Engineer: The target is arginine--tRNA ligase from Chloroflexota, possibly just one domain of it: MTTPDSLAEIVADVARKHLRDDLPTATVQARPKTDLYGAPAFHLWILYDGNVEKPTARLMTSLHRRMWPDLVEHGIGDELISHSFIDKTEDGPWSNLASGSHRPPDVL

The starting nanobody, numbered sequentially along its chain, is: QVQLVESGGGLVQAGGSLRLSCAASGFISDDDLTAWYRQAPGKEREWVAAINDVFNYIKYADSVKGRFTISRDNAKNTVYLQMNSLKPEDTAVYYCYVLDIYDYWGQGTQVTVSA

Analyst: All structures and outcomes here are computed predictions, untested by experiment.

Engineer: What does D31E do in the nanobody's CDR1?

Analyst: Predicted affinity is about unchanged. D31 lies against target R31, forms a salt bridge with K33 and hydrogen-bonds to W45. The longer glutamate gives up the latter two and pairs with R31, while binder V54 picks up W45. It looks like an even trade, so the starting design remains the reference, our best so far.

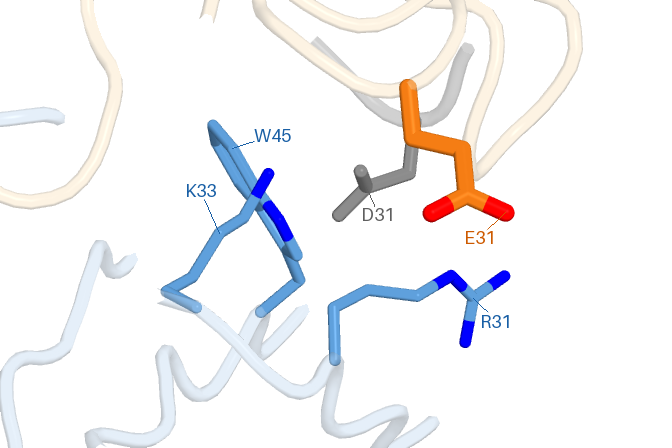
Binder D31E near target R31, K33 and W45, with the old side chain gray, the new one orange and target residues blue. Here and below, any dashes link polar atoms that lie close in one sampled model; the discussion ignores those that don't recur across predictions.

Engineer: And I101H/Y102Q in CDR3?

Analyst: The modelled interaction gets weaker. I101 rests on target L80, while Y102 lies against D35 and L36 and hydrogen-bonds to the L36 backbone. The mutant has no reliable pose. More polar side chains may suit these leucines poorly, but the two effects can't be separated.

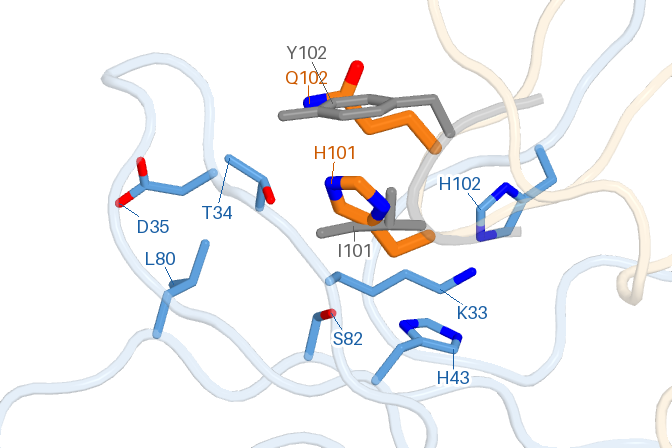
I101H/Y102Q near target K33, D35, H43 and L80.

Engineer: What about N52D in CDR2?

Analyst: That is expected to reduce affinity. N52 only grazes target W45, and the mutant can't be placed with confidence. A charge beside that aromatic ring may be costly to bury.

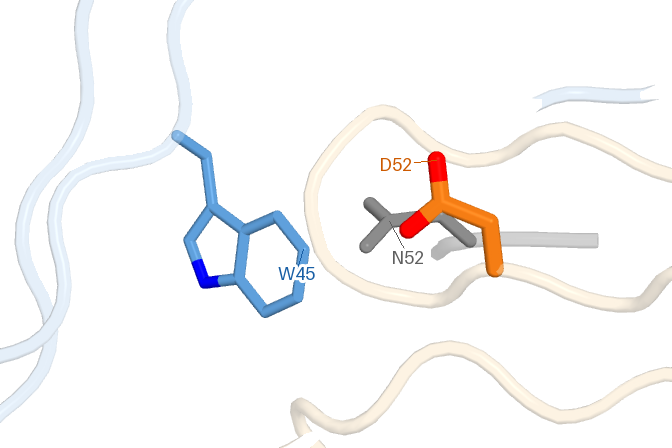
N52D beside target W45.

Engineer: How does F55E fare, in the same loop?

Analyst: It is predicted to bind more weakly, with no dependable pose. F55 covers target Q29, W45 and L47, a largely nonpolar strand surface that glutamate probably complements poorly.

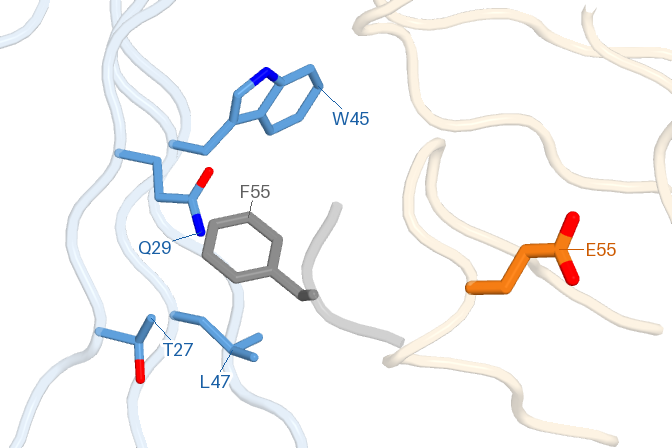
F55E laid onto the reference pose, with target T27, Q29, W45 and L47.

Engineer: What happens with D100S in CDR3?

Analyst: It is expected to enhance affinity and becomes the reference. D100 forms a salt bridge with target K33, whereas serine only brushes K33 and H43, and binder L33 loses contact with W45. Those losses don't explain the gain. Perhaps, with binder D31 and D32 already pairing with K33, a third acid is surplus.

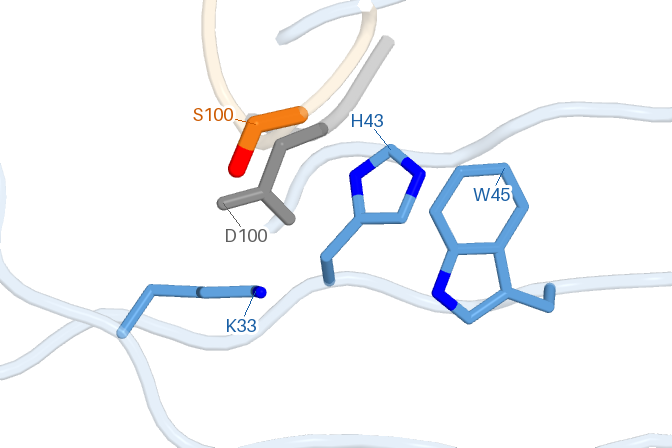
D100S among target K33, H43 and W45.

Engineer: From there, K59T/S100P/Y102I?

Analyst: The modelled interaction weakens, leaving no trustworthy pose. The mutant removes K59 in CDR2, which hydrogen-bonds to the target's K88 backbone, and Y102, which holds D35 and L36. Proline also constrains CDR3. Any of these could be responsible.

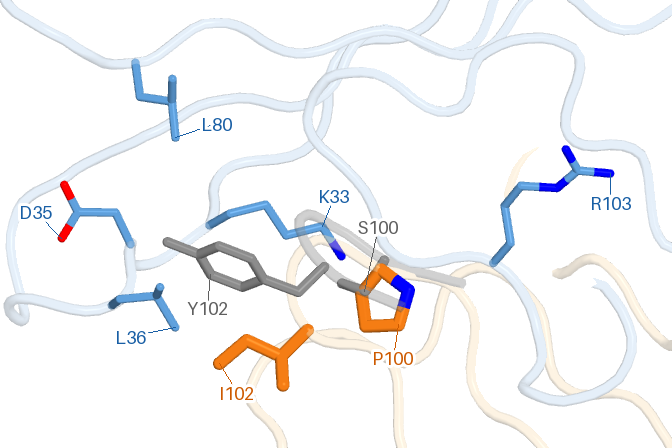
Y102I and S100P near target K33, D35, L36 and L80.

Engineer: And A35L/F55I/Y102V, across the three loops?

Analyst: Predicted affinity drops sharply, and the pose is uncertain. Binder A35 has no stable target contact, but F55 covers target W45 and L47, and Y102 meets D35 and L36. Smaller branched side chains may not replace those rings, though leucine could also crowd the nanobody's own fold.

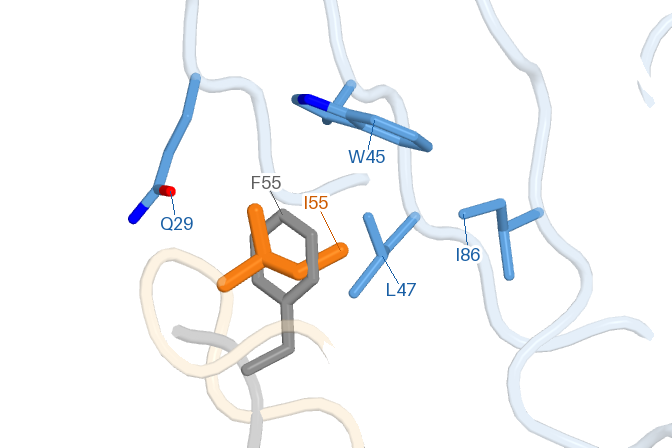
F55I near target Q29, W45, L47 and I86.

Engineer: What does N52F/V54L do in CDR2?

Analyst: This mutant is predicted to bind more tightly and is the new reference. N52 has no lasting contact, but F52 settles on target W45 and I86. V54 skims Q29 and R31, while L54 presses against both and W45. Binder F55 also reaches T27 and S100 hydrogen-bonds to K33, though D31 loses its bond to W45. Fuller nonpolar coverage probably helps, but neither substitution can take sole credit.

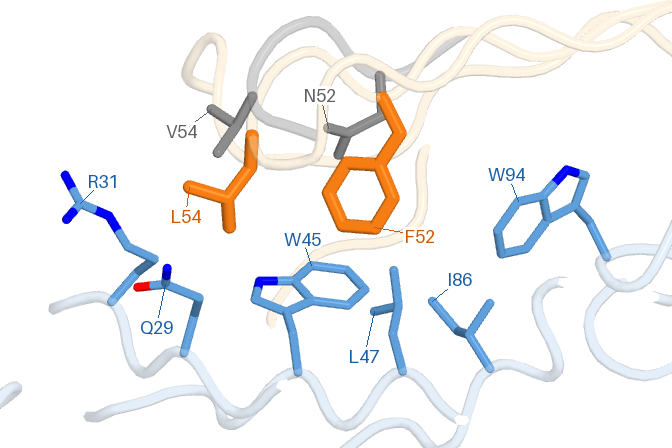
N52F/V54L near target Q29, R31, W45 and I86.

Engineer: How about L33S/F55A/Y57D?

Analyst: The modelled interaction gets much weaker, with no convincing pose. In CDR1, L33 rests on target W94. In CDR2, F55 spans T27, Q29, W45 and L47, and Y57 grazes E90 and P93. Shrinking the first two likely strips away nonpolar contact, and aspartate might repel E90.

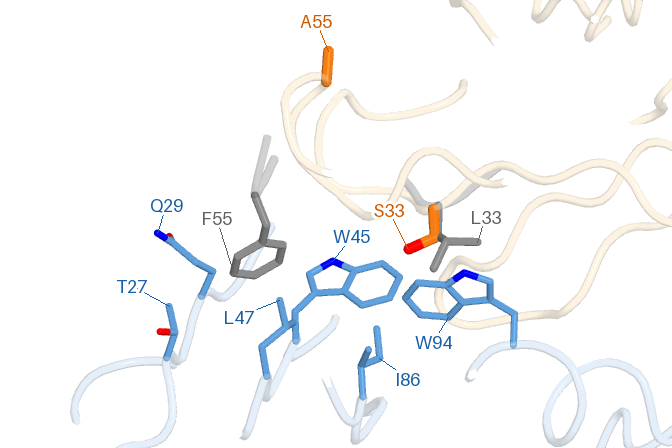
F55A and L33S laid onto the reference pose, with target W45, L47 and W94.

Engineer: What about S100Q in CDR3?

Analyst: It is expected to reduce affinity. Serine's hydrogen bond to target K33 disappears, and glutamine only brushes H43 and W45. It may be too long to make the same bond.

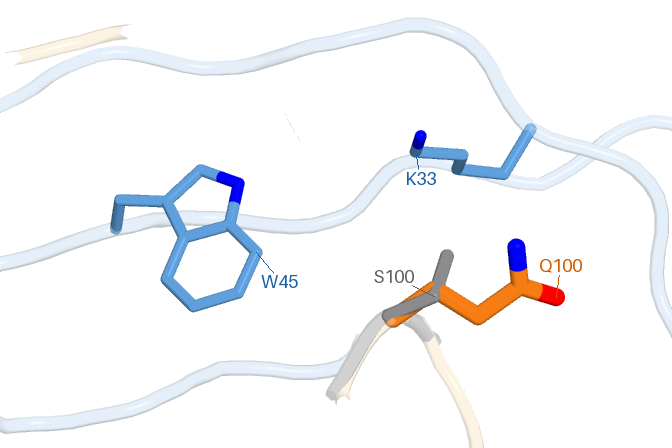
S100Q beside target K33 and W45.

Engineer: And S100R?

Analyst: Predicted binding is weaker, and the pose shifts. Arginine loses the bond to target K33 and just grazes W45. Binder D32 loses its salt bridge to K33, D30 replaces D31 in pairing with target R31, and D31 gains W45. A long positive side chain probably sits badly next to K33.

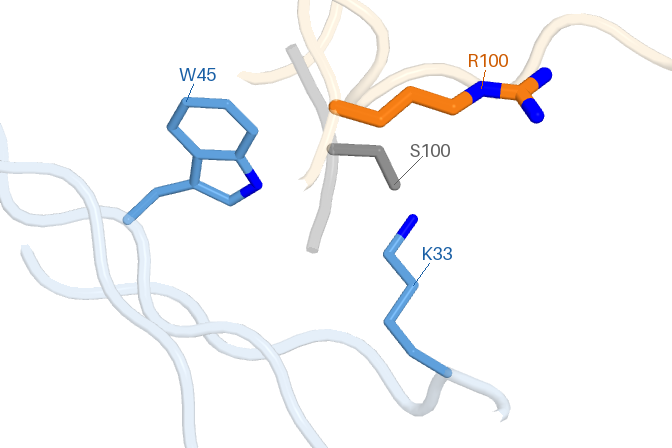
S100R beside target K33 and W45.

Engineer: What comes of F27Q/T34N/N56G, in CDR1 and CDR2?

Analyst: The modelled interaction is essentially the same, so the reference stays. None of these positions holds a steady target contact before or after, which may explain the tolerance.

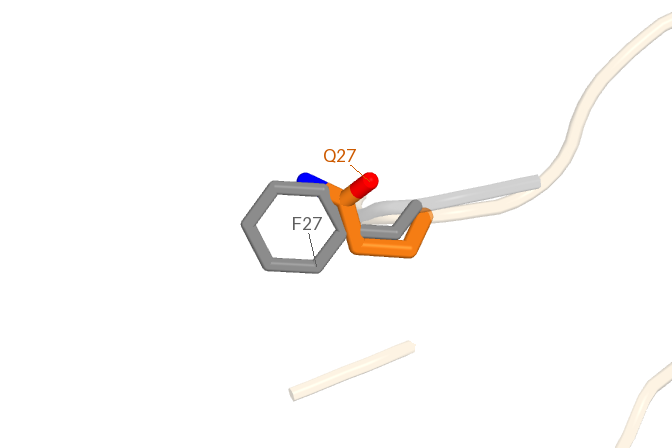
F27Q, with no target residue close enough to draw.

Engineer: And L33Y/A50G/S100P?

Analyst: That is predicted to bind far more weakly, without a reliable pose. Tyrosine may be too bulky where L33 meets target W94, and proline can't make serine's hydrogen bond to K33. A50 has no stable contact, but glycine could loosen CDR2. Their shares are unknown.

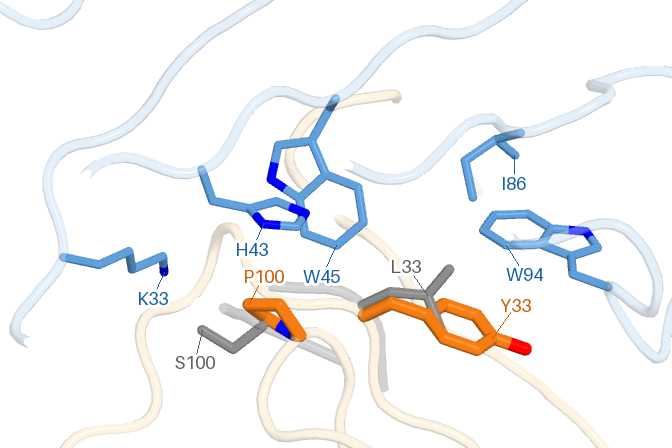
S100P and L33Y near target K33, H43, W45 and W94.

Engineer: What does D32I do alone in CDR1?

Analyst: It is expected to reduce affinity greatly. The salt bridge to target K33 goes, and isoleucine lies against R31 and W45 in a shifted pose. Binder D31 loses target R31 and F52 loses W45, although Y57 gains K88. This suggests that the D32 charge pair holds the loops in register.

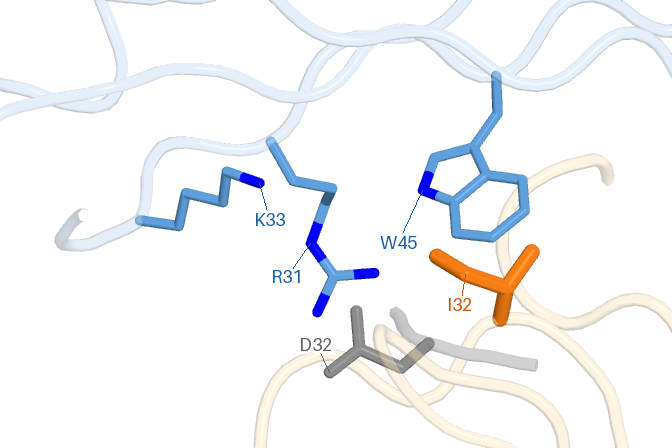
D32I among target R31, K33 and W45.

Engineer: How does L54Q/F55W fare in CDR2?

Analyst: The modelled interaction gets weaker. Q54 hydrogen-bonds to target Q29 but gives up leucine's packing on Q29, R31 and W45. W55 keeps T27, Q29 and L47 yet also loses W45, and binder F52 slips off I86. One hydrogen bond apparently can't repay the lost nonpolar contact.

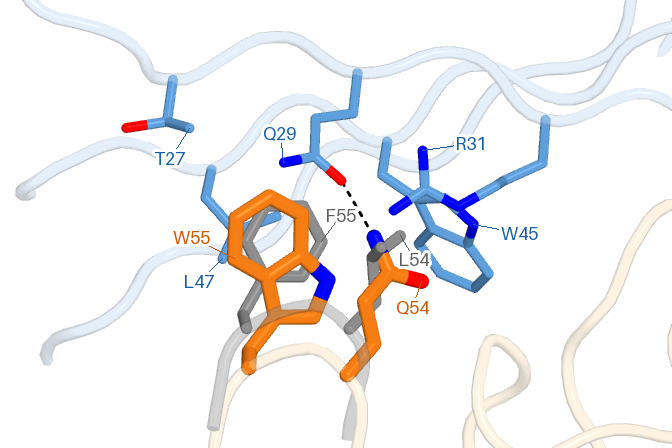
L54Q/F55W near target T27, Q29, R31, W45 and L47.

Engineer: What about S100D/Y102P in CDR3?

Analyst: Predicted affinity falls steeply, and no pose is dependable. Aspartate has already fared worse than serine beside target K33. Proline removes the ring that meets D35 and L36 and may distort the loop, so both could contribute.

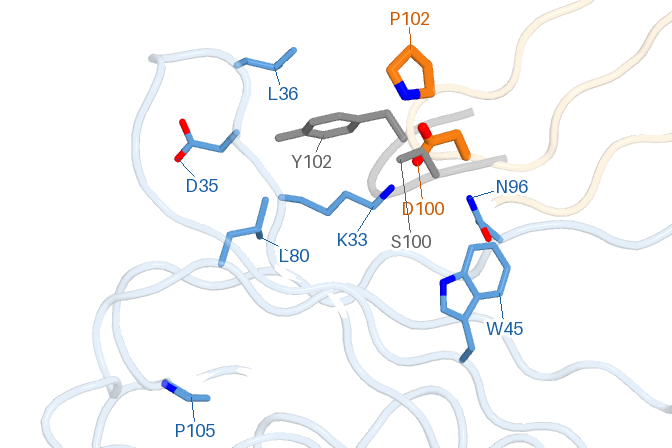
S100D/Y102P near target K33, D35, L36 and W45.

Engineer: And F27Q/Y57I/D103E, one in each loop?

Analyst: The mutant is expected to enhance affinity and takes over as the reference. Positions 27 and 103 previously have no steady contact. Now Q27 lies against target K33 and T34 and hydrogen-bonds to the T34 backbone, while E103 bonds to the N96 backbone. Y57 only grazes E90 and P93, but I57 rests on W94. Binder F52 loses I86, and framework D62 no longer sits close to the like-charged target D91. Credit is unclear, especially as F27Q makes no contact in the earlier mutant.

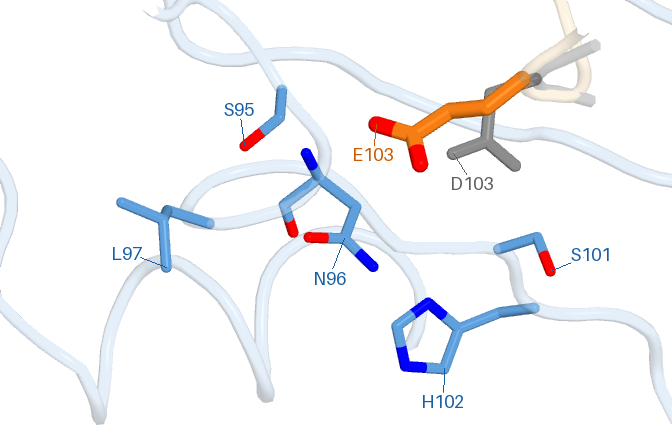
D103E near target S95, N96 and L97.

Engineer: What does D53N do in CDR2?

Analyst: It is predicted to bind more tightly, so it is carried forward. Neither side chain keeps a target contact, and the one addition is a hydrogen bond from the Q27 backbone to target K33. The contacts don't really explain the gain, though removing a charge might settle the loop.

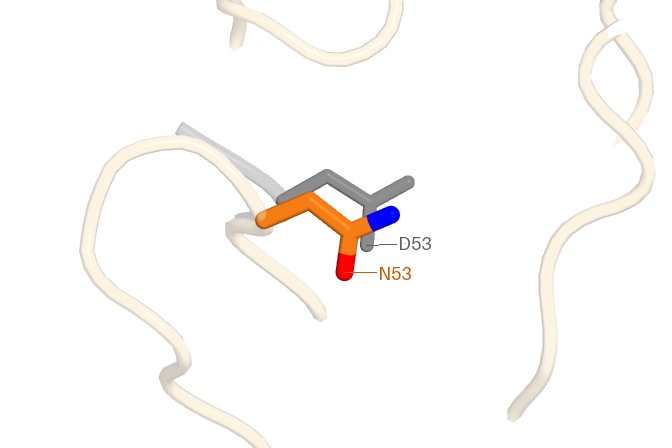
D53N, with no target residue close enough to draw.

Engineer: How about D32S/F55Y/L99S?

Analyst: The modelled interaction gets far weaker, and the pose is unresolved. The mutant removes D32, which pairs with target K33, and L99 in CDR3, which covers W45. It also adds a hydroxyl where F55 meets W45 and L47. Losing D32 is a plausible cause given D32I, but it isn't isolated here.

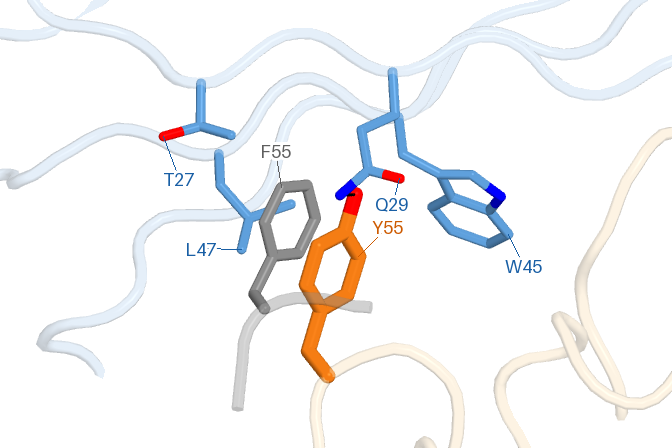
F55Y near target T27, Q29, W45 and L47.

Engineer: Which design is best overall?

Analyst: The one carrying F27Q/N52F/D53N/V54L/Y57I/D100S/D103E. It is predicted to bind far more tightly than the start, with a confidently modelled interface.

Its sequence is: QVQLVESGGGLVQAGGSLRLSCAASGQISDDDLTAWYRQAPGKEREWVAAIFNLFNIIKYADSVKGRFTISRDNAKNTVYLQMNSLKPEDTAVYYCYVLSIYEYWGQGTQVTVSA

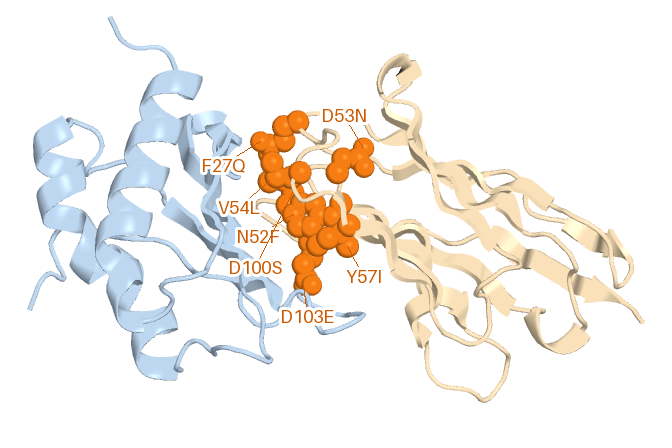
The final complex, with the target pale blue, the binder pale orange and side chains that differ from the start as orange spheres.

Engineer: So what does this target want from a binder?

Analyst: The predictions favor nonpolar cover over target W45 and its strand neighbors, supplied by binder F52, L54, F55 and L99, with L33 and A50 against target W94. Beside that patch, they favor acids at binder 31 and 32, paired with target R31 and K33. Target K33 also takes hydrogen bonds from the Q27 backbone and from S100, where small, neutral serine does better than aspartate, glutamine or arginine.

At the edges, binder Y102 holds the target's L36 backbone, I101 rests on K33 and H43, and K59 reaches the K88 and E90 backbones and pairs with D91. Their individual worth is less certain, since those tried change only in combinations. Neutral asparagine is favored over aspartate at binder 53.

The predictions argue against acids at binder 52 or 55, long side chains at 100 and loss of the charge at 32. Every mutant that replaces F55 or Y102, or puts proline in CDR3, is also predicted to bind more weakly, though most carry other substitutions too.